Q: The target is a DUF3828 domain-containing protein: MRLNAIFLAMCFTVGGLSNALAAQTATELAKAFCQTRVEDNAAGTRNLLTPSLRDAVAEAENRNDAIAKANPDDKPPFGDGIPYQTYPDLAPVCEPGTVTDTDGRTLVEVSYKFPQTPEAGWTDRIAVLSTPEGWLIDDVLYEAPADQTEALTLRMVLESAFDD

The starting binder is this nanobody: DVQLVESGGGLVHPGGSLRLSCAASGRSFITYNMGWFRQAPGKDREFVAAIAWIGGRTYYADSVQGRFTISRDNDKNSVYLQMNSLKPEDTAVYYCAAGYGLYGLVDAEEYDYWGRGTQVTVSS

Structure prediction before any mutation:
Amino acid sequence: MRLNAIFLAMCFTVGGLSNALAAQTATELAKAFCQTRVEDNAAGTRNLLTPSLRDAVAEAENRNDAIAKANPDDKPPFGDGIPYQTYPDLAPVCEPGTVTDTDGRTLVEVSYKFPQTPEAGWTDRIAVLSTPEGWLIDDVLYEAPADQTEALTLRMVLESAFDD
Amino acid sequence: DVQLVESGGGLVHPGGSLRLSCAASGRSFITYNMGWFRQAPGKDREFVAAIAWIGGRTYYADSVQGRFTISRDNDKNSVYLQMNSLKPEDTAVYYCAAGYGLYGLVDAEEYDYWGRGTQVTVSS
């Protein structure tokens, strides 16, 4: 029997806590995700994505760069980066929450908290998959606005940013 | 290019109400932060209200807080400004604006697309 930890240790032999080993549970993945968000570490977040979602991000980044070159005086759709969370505020606390298995998807809550201003926090959900490489993030489900019936997802945002 | 067309402006007595609309066309609307700015003759353009595209968080200038409400309807590619308890100092040309990004929604420099404006006049 082969351990995923041995396989990833050969690829990422560094002292980083969340980057050294594949996540063995959905909650461990969400903890690693949270760490990248409180650190404002977009590269770290990208390393936690499924290959499919990483490819969607890379395609969006490539198209974003093309627009930036064509329109140097305008901000392109992702000029401030890929929106891995509903609001861009750098929360000092991010914590995993409830794990739900619904409609063939595993969703984990990730709650962003501001201890000095508790009302400023929000909760997103990450859609996660178990793969031979460990648990990986396949989508981010943003918090729904109070007066709207639908929440957006990262995949929807990546696709719709460049629609004609 | 994105085109923004404001409507709903007009003349109203103090204490009255108006609802401004901004219709967006062209490229993908769903990825824009939307804002309203205004400019009175001889004055600098000032921020009024904004709504974030993800999550729908709203922002208001202190001078309009509690009186104005921004909202959006992504199905209709539209953003709205409900203006209640209007005062003579609200008289201005109101501009709809759209921009990308995650920060600075109150800053005009973060908006790349602007409408032509609609006149609001509040007079006794």

A: Every outcome here is a prediction drawn from computed structures of the complex, with nothing measured.

Q: Numbering each chain sequentially, binder Gly55 in CDR2 makes a backbone hydrogen bond to target Tyr87. Would p.Gly55Trp disrupt binding?

A: Yes, predicted binding suffers, and the mutant has no reliable pose. An indole may be too bulky for this part of the loop. Glycine stays.

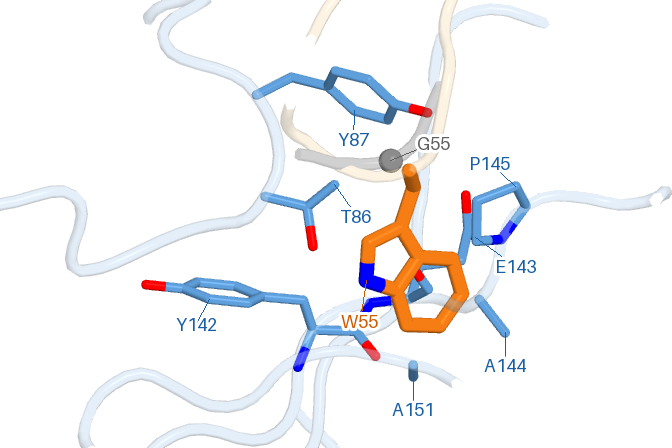
The p.Gly55Trp mutant is overlaid on the earlier pose, with the old side chain gray, the new one orange, and target residues including Tyr87 and Tyr142 blue. The close-ups each come from a single predicted structure, whose polar contacts are dashed; a bond that most other predictions lack is treated as absent in the text.

Q: Binder Tyr100 in CDR3 rests against target Pro76 and Pro77. Does p.Tyr100Phe leave binding intact?

A: No, it severely impairs predicted binding, and the mutant's placement is uncertain. Only a hydroxyl is removed, so a polar tip may matter, though tyrosine's contacts don't show why.

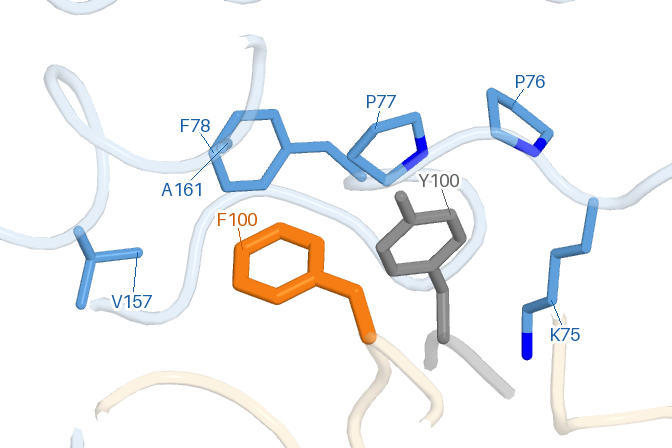
The p.Tyr100Phe swap appears with target Lys75, Pro76 and Pro77.

Q: Binder Leu102 in CDR3 touches target Asp80 and Pro88, with a backbone hydrogen bond to Asp80. Does p.Leu102Arg weaken binding?

A: No, it is predicted to strengthen it. Arginine keeps those contacts, reaches target Pro83, and hydrogen-bonds to the backbone of target Gln85 and Thr86. Its long side chain probably delivers donors to carbonyls that leucine cannot satisfy. This mutant becomes the parent sequence, the base for further swaps.

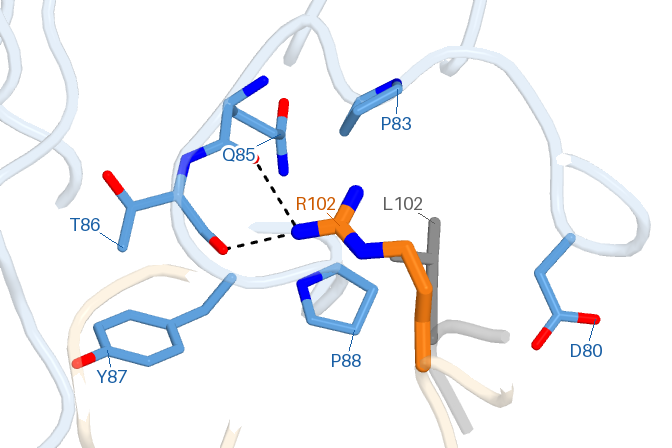
The p.Leu102Arg swap appears with target Asp80, Gln85 and Thr86.

Q: With binder Arg102 now bonded to that target backbone, would p.Arg102His disrupt binding?

A: Yes, modelled binding is weaker. Histidine retains the packing and the bond to target Asp80, but loses the bonds to Gln85 and Thr86, probably for lack of reach. A new contact between binder Arg27 and target Asp164 doesn't compensate.

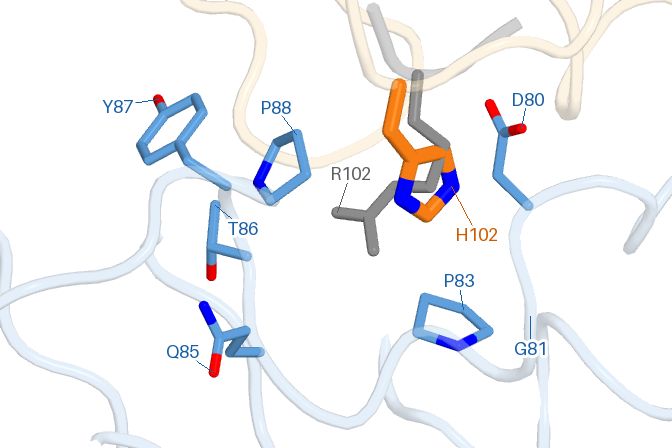
Target Asp80, Pro83 and Pro88 accompany p.Arg102His.

Q: Back at binder Gly55, whose backbone bonds to target Tyr87, does p.Gly55Arg leave binding intact?

A: No, predicted binding falls sharply, with no dependable pose. Since tryptophan also fares poorly, the loop may need glycine's small size or backbone freedom.

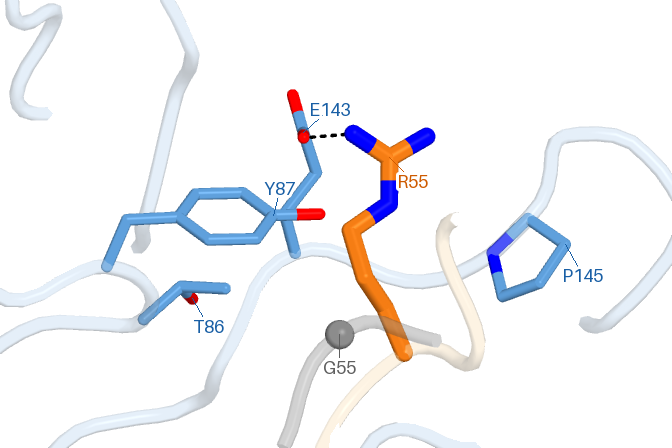
The p.Gly55Arg swap appears with target Tyr87, Glu143 and Pro145.

Q: Binder Gly101 in CDR3 only grazes target Lys75 and Asp80. Does p.Gly101Arg weaken binding?

A: Yes, in the prediction it does. Arginine presses against the similarly charged target Lys75, so repulsion is a likely cause. Salt bridges from binder Glu110 to that lysine and binder Arg57 to target Asp89 disappear, although Arg57 gains a bond to the backbone of target Gly121.

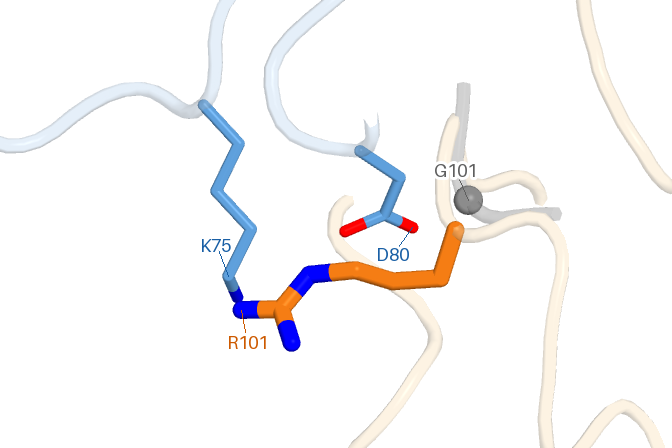
Target Lys75 and Asp80 accompany p.Gly101Arg.

Q: Binder Trp53 in CDR2 leans on target Val157. Would p.Trp53Phe disrupt binding?

A: No, it enhances predicted binding and joins the parent sequence. Phenylalanine sits against target Leu152 instead, and its smaller ring may fit this hydrophobic patch more easily.

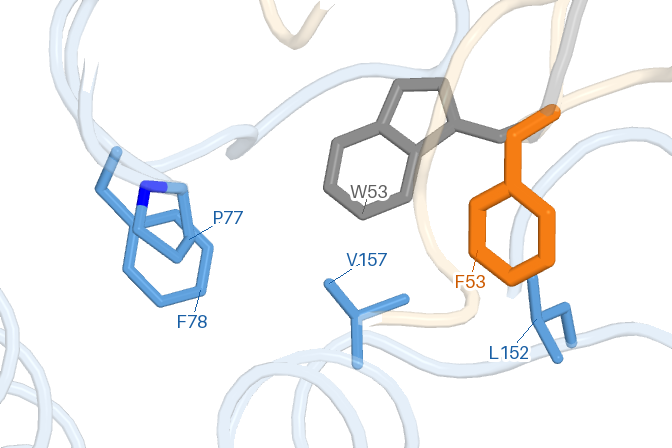
The p.Trp53Phe swap appears with target Leu152 and Val157.

Q: In the binder's CDR3, Arg102 bonds to target Gln85 and Thr86, while Asp107 has no lasting target contact. Do p.Arg102Phe and p.Asp107Glu together leave binding intact?

A: No, they greatly impair computed binding. Phenylalanine adds packing against target Tyr87 but cannot make arginine's side-chain hydrogen bonds, and binder Tyr100 loses touch with target Pro76. Binder Glu107 remains unengaged. The missing bonds are the likelier cause, but neither swap is tested alone.

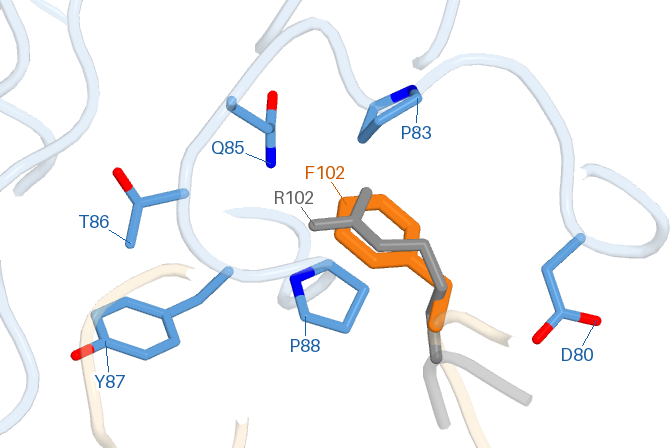
The p.Arg102Phe swap appears with target Gln85, Thr86 and Tyr87.

Q: Binder Ile30 in CDR1 touches target Ser160. Does p.Ile30Ala weaken binding?

A: No, predicted binding looks unaffected. Alanine gives up that contact, while binder Phe53 picks up target Val157. The isoleucine seems dispensable, but without a clear gain the parent sequence keeps it.

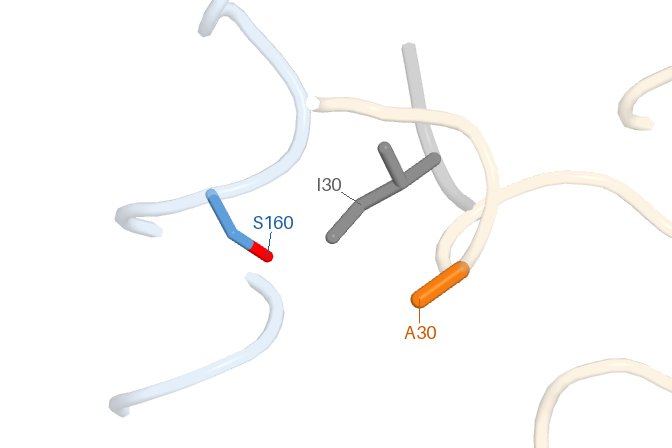
Target Ser160 accompanies p.Ile30Ala.

Q: Binder Ser28 in CDR1 brushes target Ser160, Asp163 and Asp164. Would p.Ser28Ile disrupt binding?

A: Yes, binding is predicted to weaken. Isoleucine finds no steady partner, and binder Asp112 loses its hydrogen bond to the backbone of target Lys75. A greasy side chain probably suits this polar, acidic edge poorly.

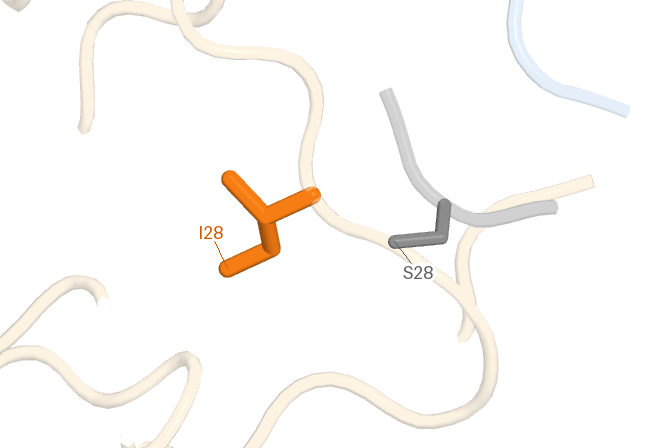
For p.Ser28Ile, the earlier binder is overlaid on the new pose, with no target residue near enough to draw.

Q: Binder Arg102 grips the backbone of target Gln85 and Thr86, whereas binder Ala108 in CDR3 has no stable target contact. Do p.Arg102Ser and p.Ala108Glu leave binding intact?

A: No, modelled binding is much poorer. Serine keeps only the backbone bond to target Asp80 and packing with Pro88, and binder Phe53 leaves target Leu152. Serine is probably too short, though binder Glu108 could contribute even without a steady contact.

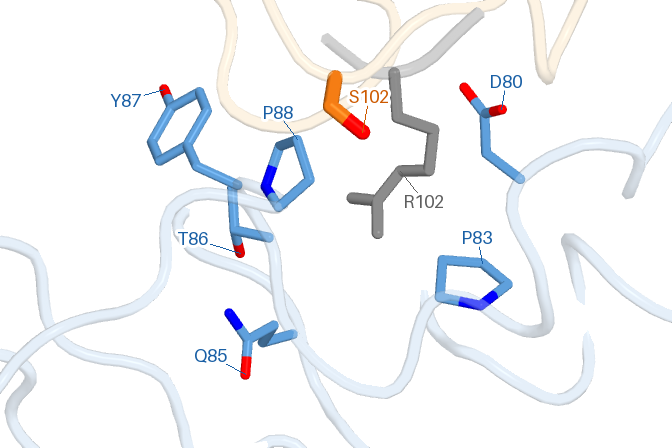
The p.Arg102Ser swap appears with target Asp80, Gln85 and Pro88.

Q: Binder Arg57 in CDR2 lies against target Tyr87, bonds to it through its own backbone, and hydrogen-bonds to the backbone of target Ala120. Does p.Arg57Gly weaken binding?

A: Yes, the predicted loss is large. Glycine scarcely reaches target Tyr87, and binder Phe53 shifts from target Leu152 to Val157. Removing the side chain probably both strips contacts and loosens the loop.

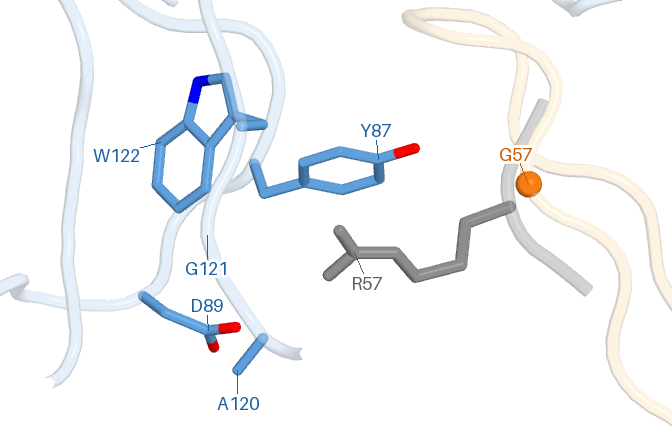
Target Tyr87, Asp89 and Ala120 accompany p.Arg57Gly.

Q: Binder Gly56 skims target Tyr87 and Pro145, next to that arginine's hold on Tyr87 and Ala120. Would p.Gly56Thr with p.Arg57Ser disrupt binding?

A: Yes, predicted binding is badly disrupted. Threonine hydrogen-bonds to target Tyr87 and Glu143 and touches Ala144 and Pro145. However, serine retains only packing with Tyr87, and binder Gly55 loses its bond to that residue. The new contacts apparently cannot replace the old arrangement, though the swaps' effects can't be separated.

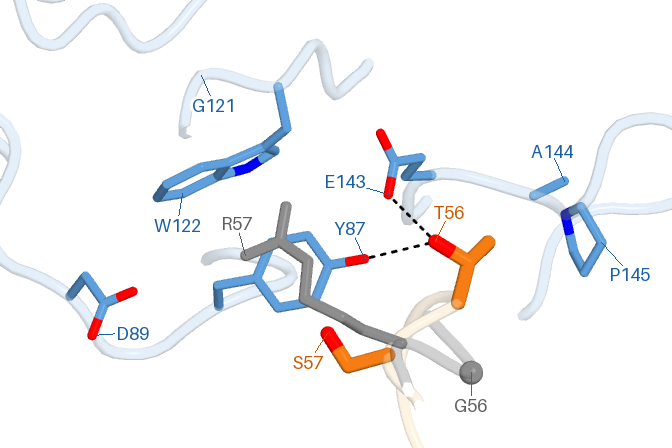
The p.Gly56Thr and p.Arg57Ser swaps appear with target Tyr87, Asp89 and Glu143.

Q: Binder Tyr100 now lies along target Lys75, Pro76 and Pro77. Does p.Tyr100Arg leave binding intact?

A: Yes, and it improves predicted binding, so it enters the parent sequence. Arginine still touches target Pro77 and hydrogen-bonds to the backbone of target Ala161. Binder Thr31 and Phe53 gain target Val157, while contacts with target Leu152 and Pro83 lapse. Given phenylalanine's result here, packing combined with a hydrogen-bonding tip seems useful.

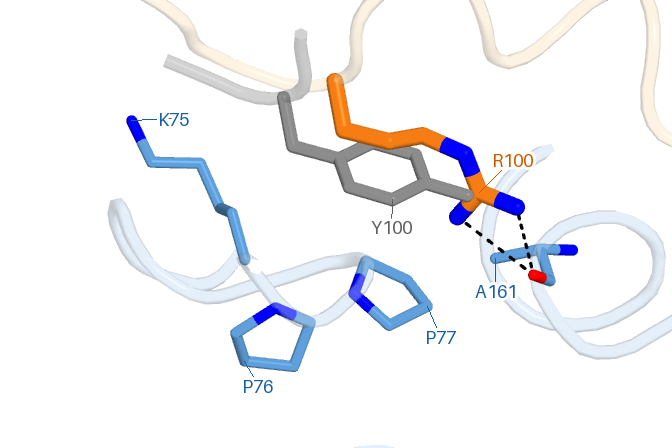
Target Lys75, Pro77 and Ala161 accompany p.Tyr100Arg.

Q: Binder Phe53 rests on target Val157, and binder Gly99 in CDR3 has no persistent target contact. Do p.Phe53Tyr and p.Gly99Gln weaken binding?

A: No, they strengthen computed binding, and both are carried forward. Tyrosine stays on Val157, glutamine finds no steady target partner, and binder Asp112 gains a bond to the backbone of target Lys75. The swapped residues' contacts don't explain the gain, and neither can take sole credit.

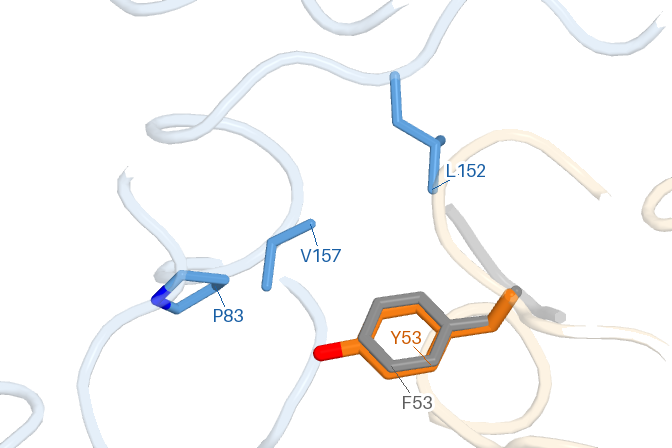
The p.Phe53Tyr swap appears with target Pro83, Leu152 and Val157.

Q: Binder Thr31 in CDR1 nestles against target Val157, Ser160 and Ala161. Would p.Thr31Ser disrupt binding?

A: Yes, it lowers predicted binding. Serine hydrogen-bonds to target Ser160 but gives up the packing, and binder Ser28 loses a hydrogen bond to target Asp163. Threonine's methyl group probably fills space that serine leaves empty.

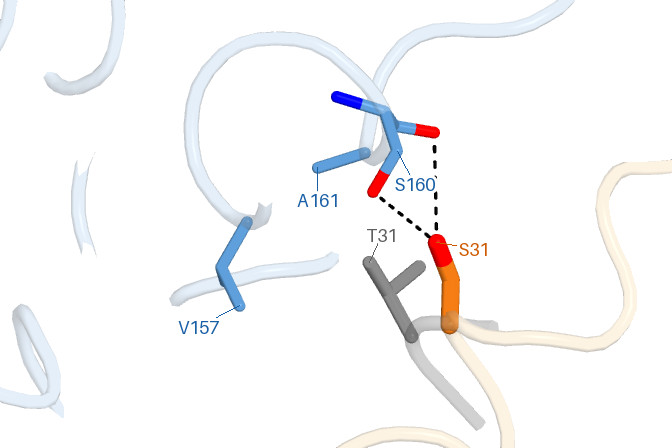
Target Val157, Ser160 and Ala161 accompany p.Thr31Ser.

Q: Which sequence is best overall?

A: It carries p.Trp53Tyr, p.Gly99Gln, p.Tyr100Arg and p.Leu102Arg, has a confidently modelled interface, and is predicted to bind far better than the start: DVQLVESGGGLVHPGGSLRLSCAASGRSFITYNMGWFRQAPGKDREFVAAIAYIGGRTYYADSVQGRFTISRDNDKNSVYLQMNSLKPEDTAVYYCAAQRGRYGLVDAEEYDYWGRGTQVTVSS

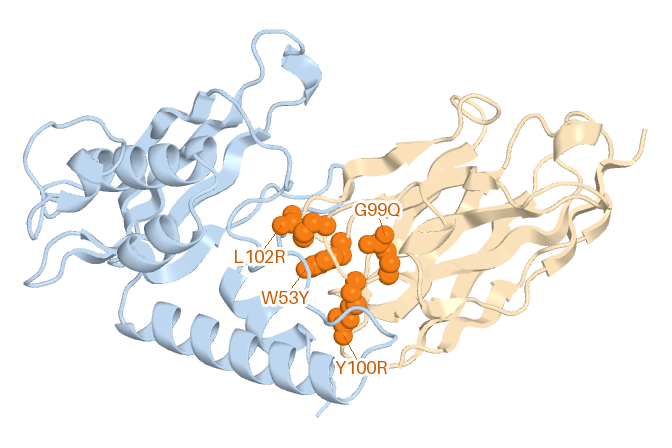
The final complex shows the target in pale blue, the binder in pale orange, and side chains that differ from the start as orange spheres.

Q: What does this target want from a binder?

A: The predictions favor long hydrogen-bond donors that reach the target's backbone: binder Arg102 to Gln85 and Thr86, binder Arg100 to Ala161, and binder Arg57 to Ala120. Arg57 also holds target Tyr87 and pairs with Asp89. Around target Val157, they favor a single aromatic ring at binder position 53 and threonine at 31. Elsewhere on the binder, they prefer glycine at 55 and a small polar residue at 28, while 30 tolerates alanine. Glutamine at 99 has support only alongside tyrosine at 53.

They argue against bulk at binder position 55, shorter side chains at 57 or 102, a purely nonpolar ring at 100, and positive charge at 101 beside target Lys75.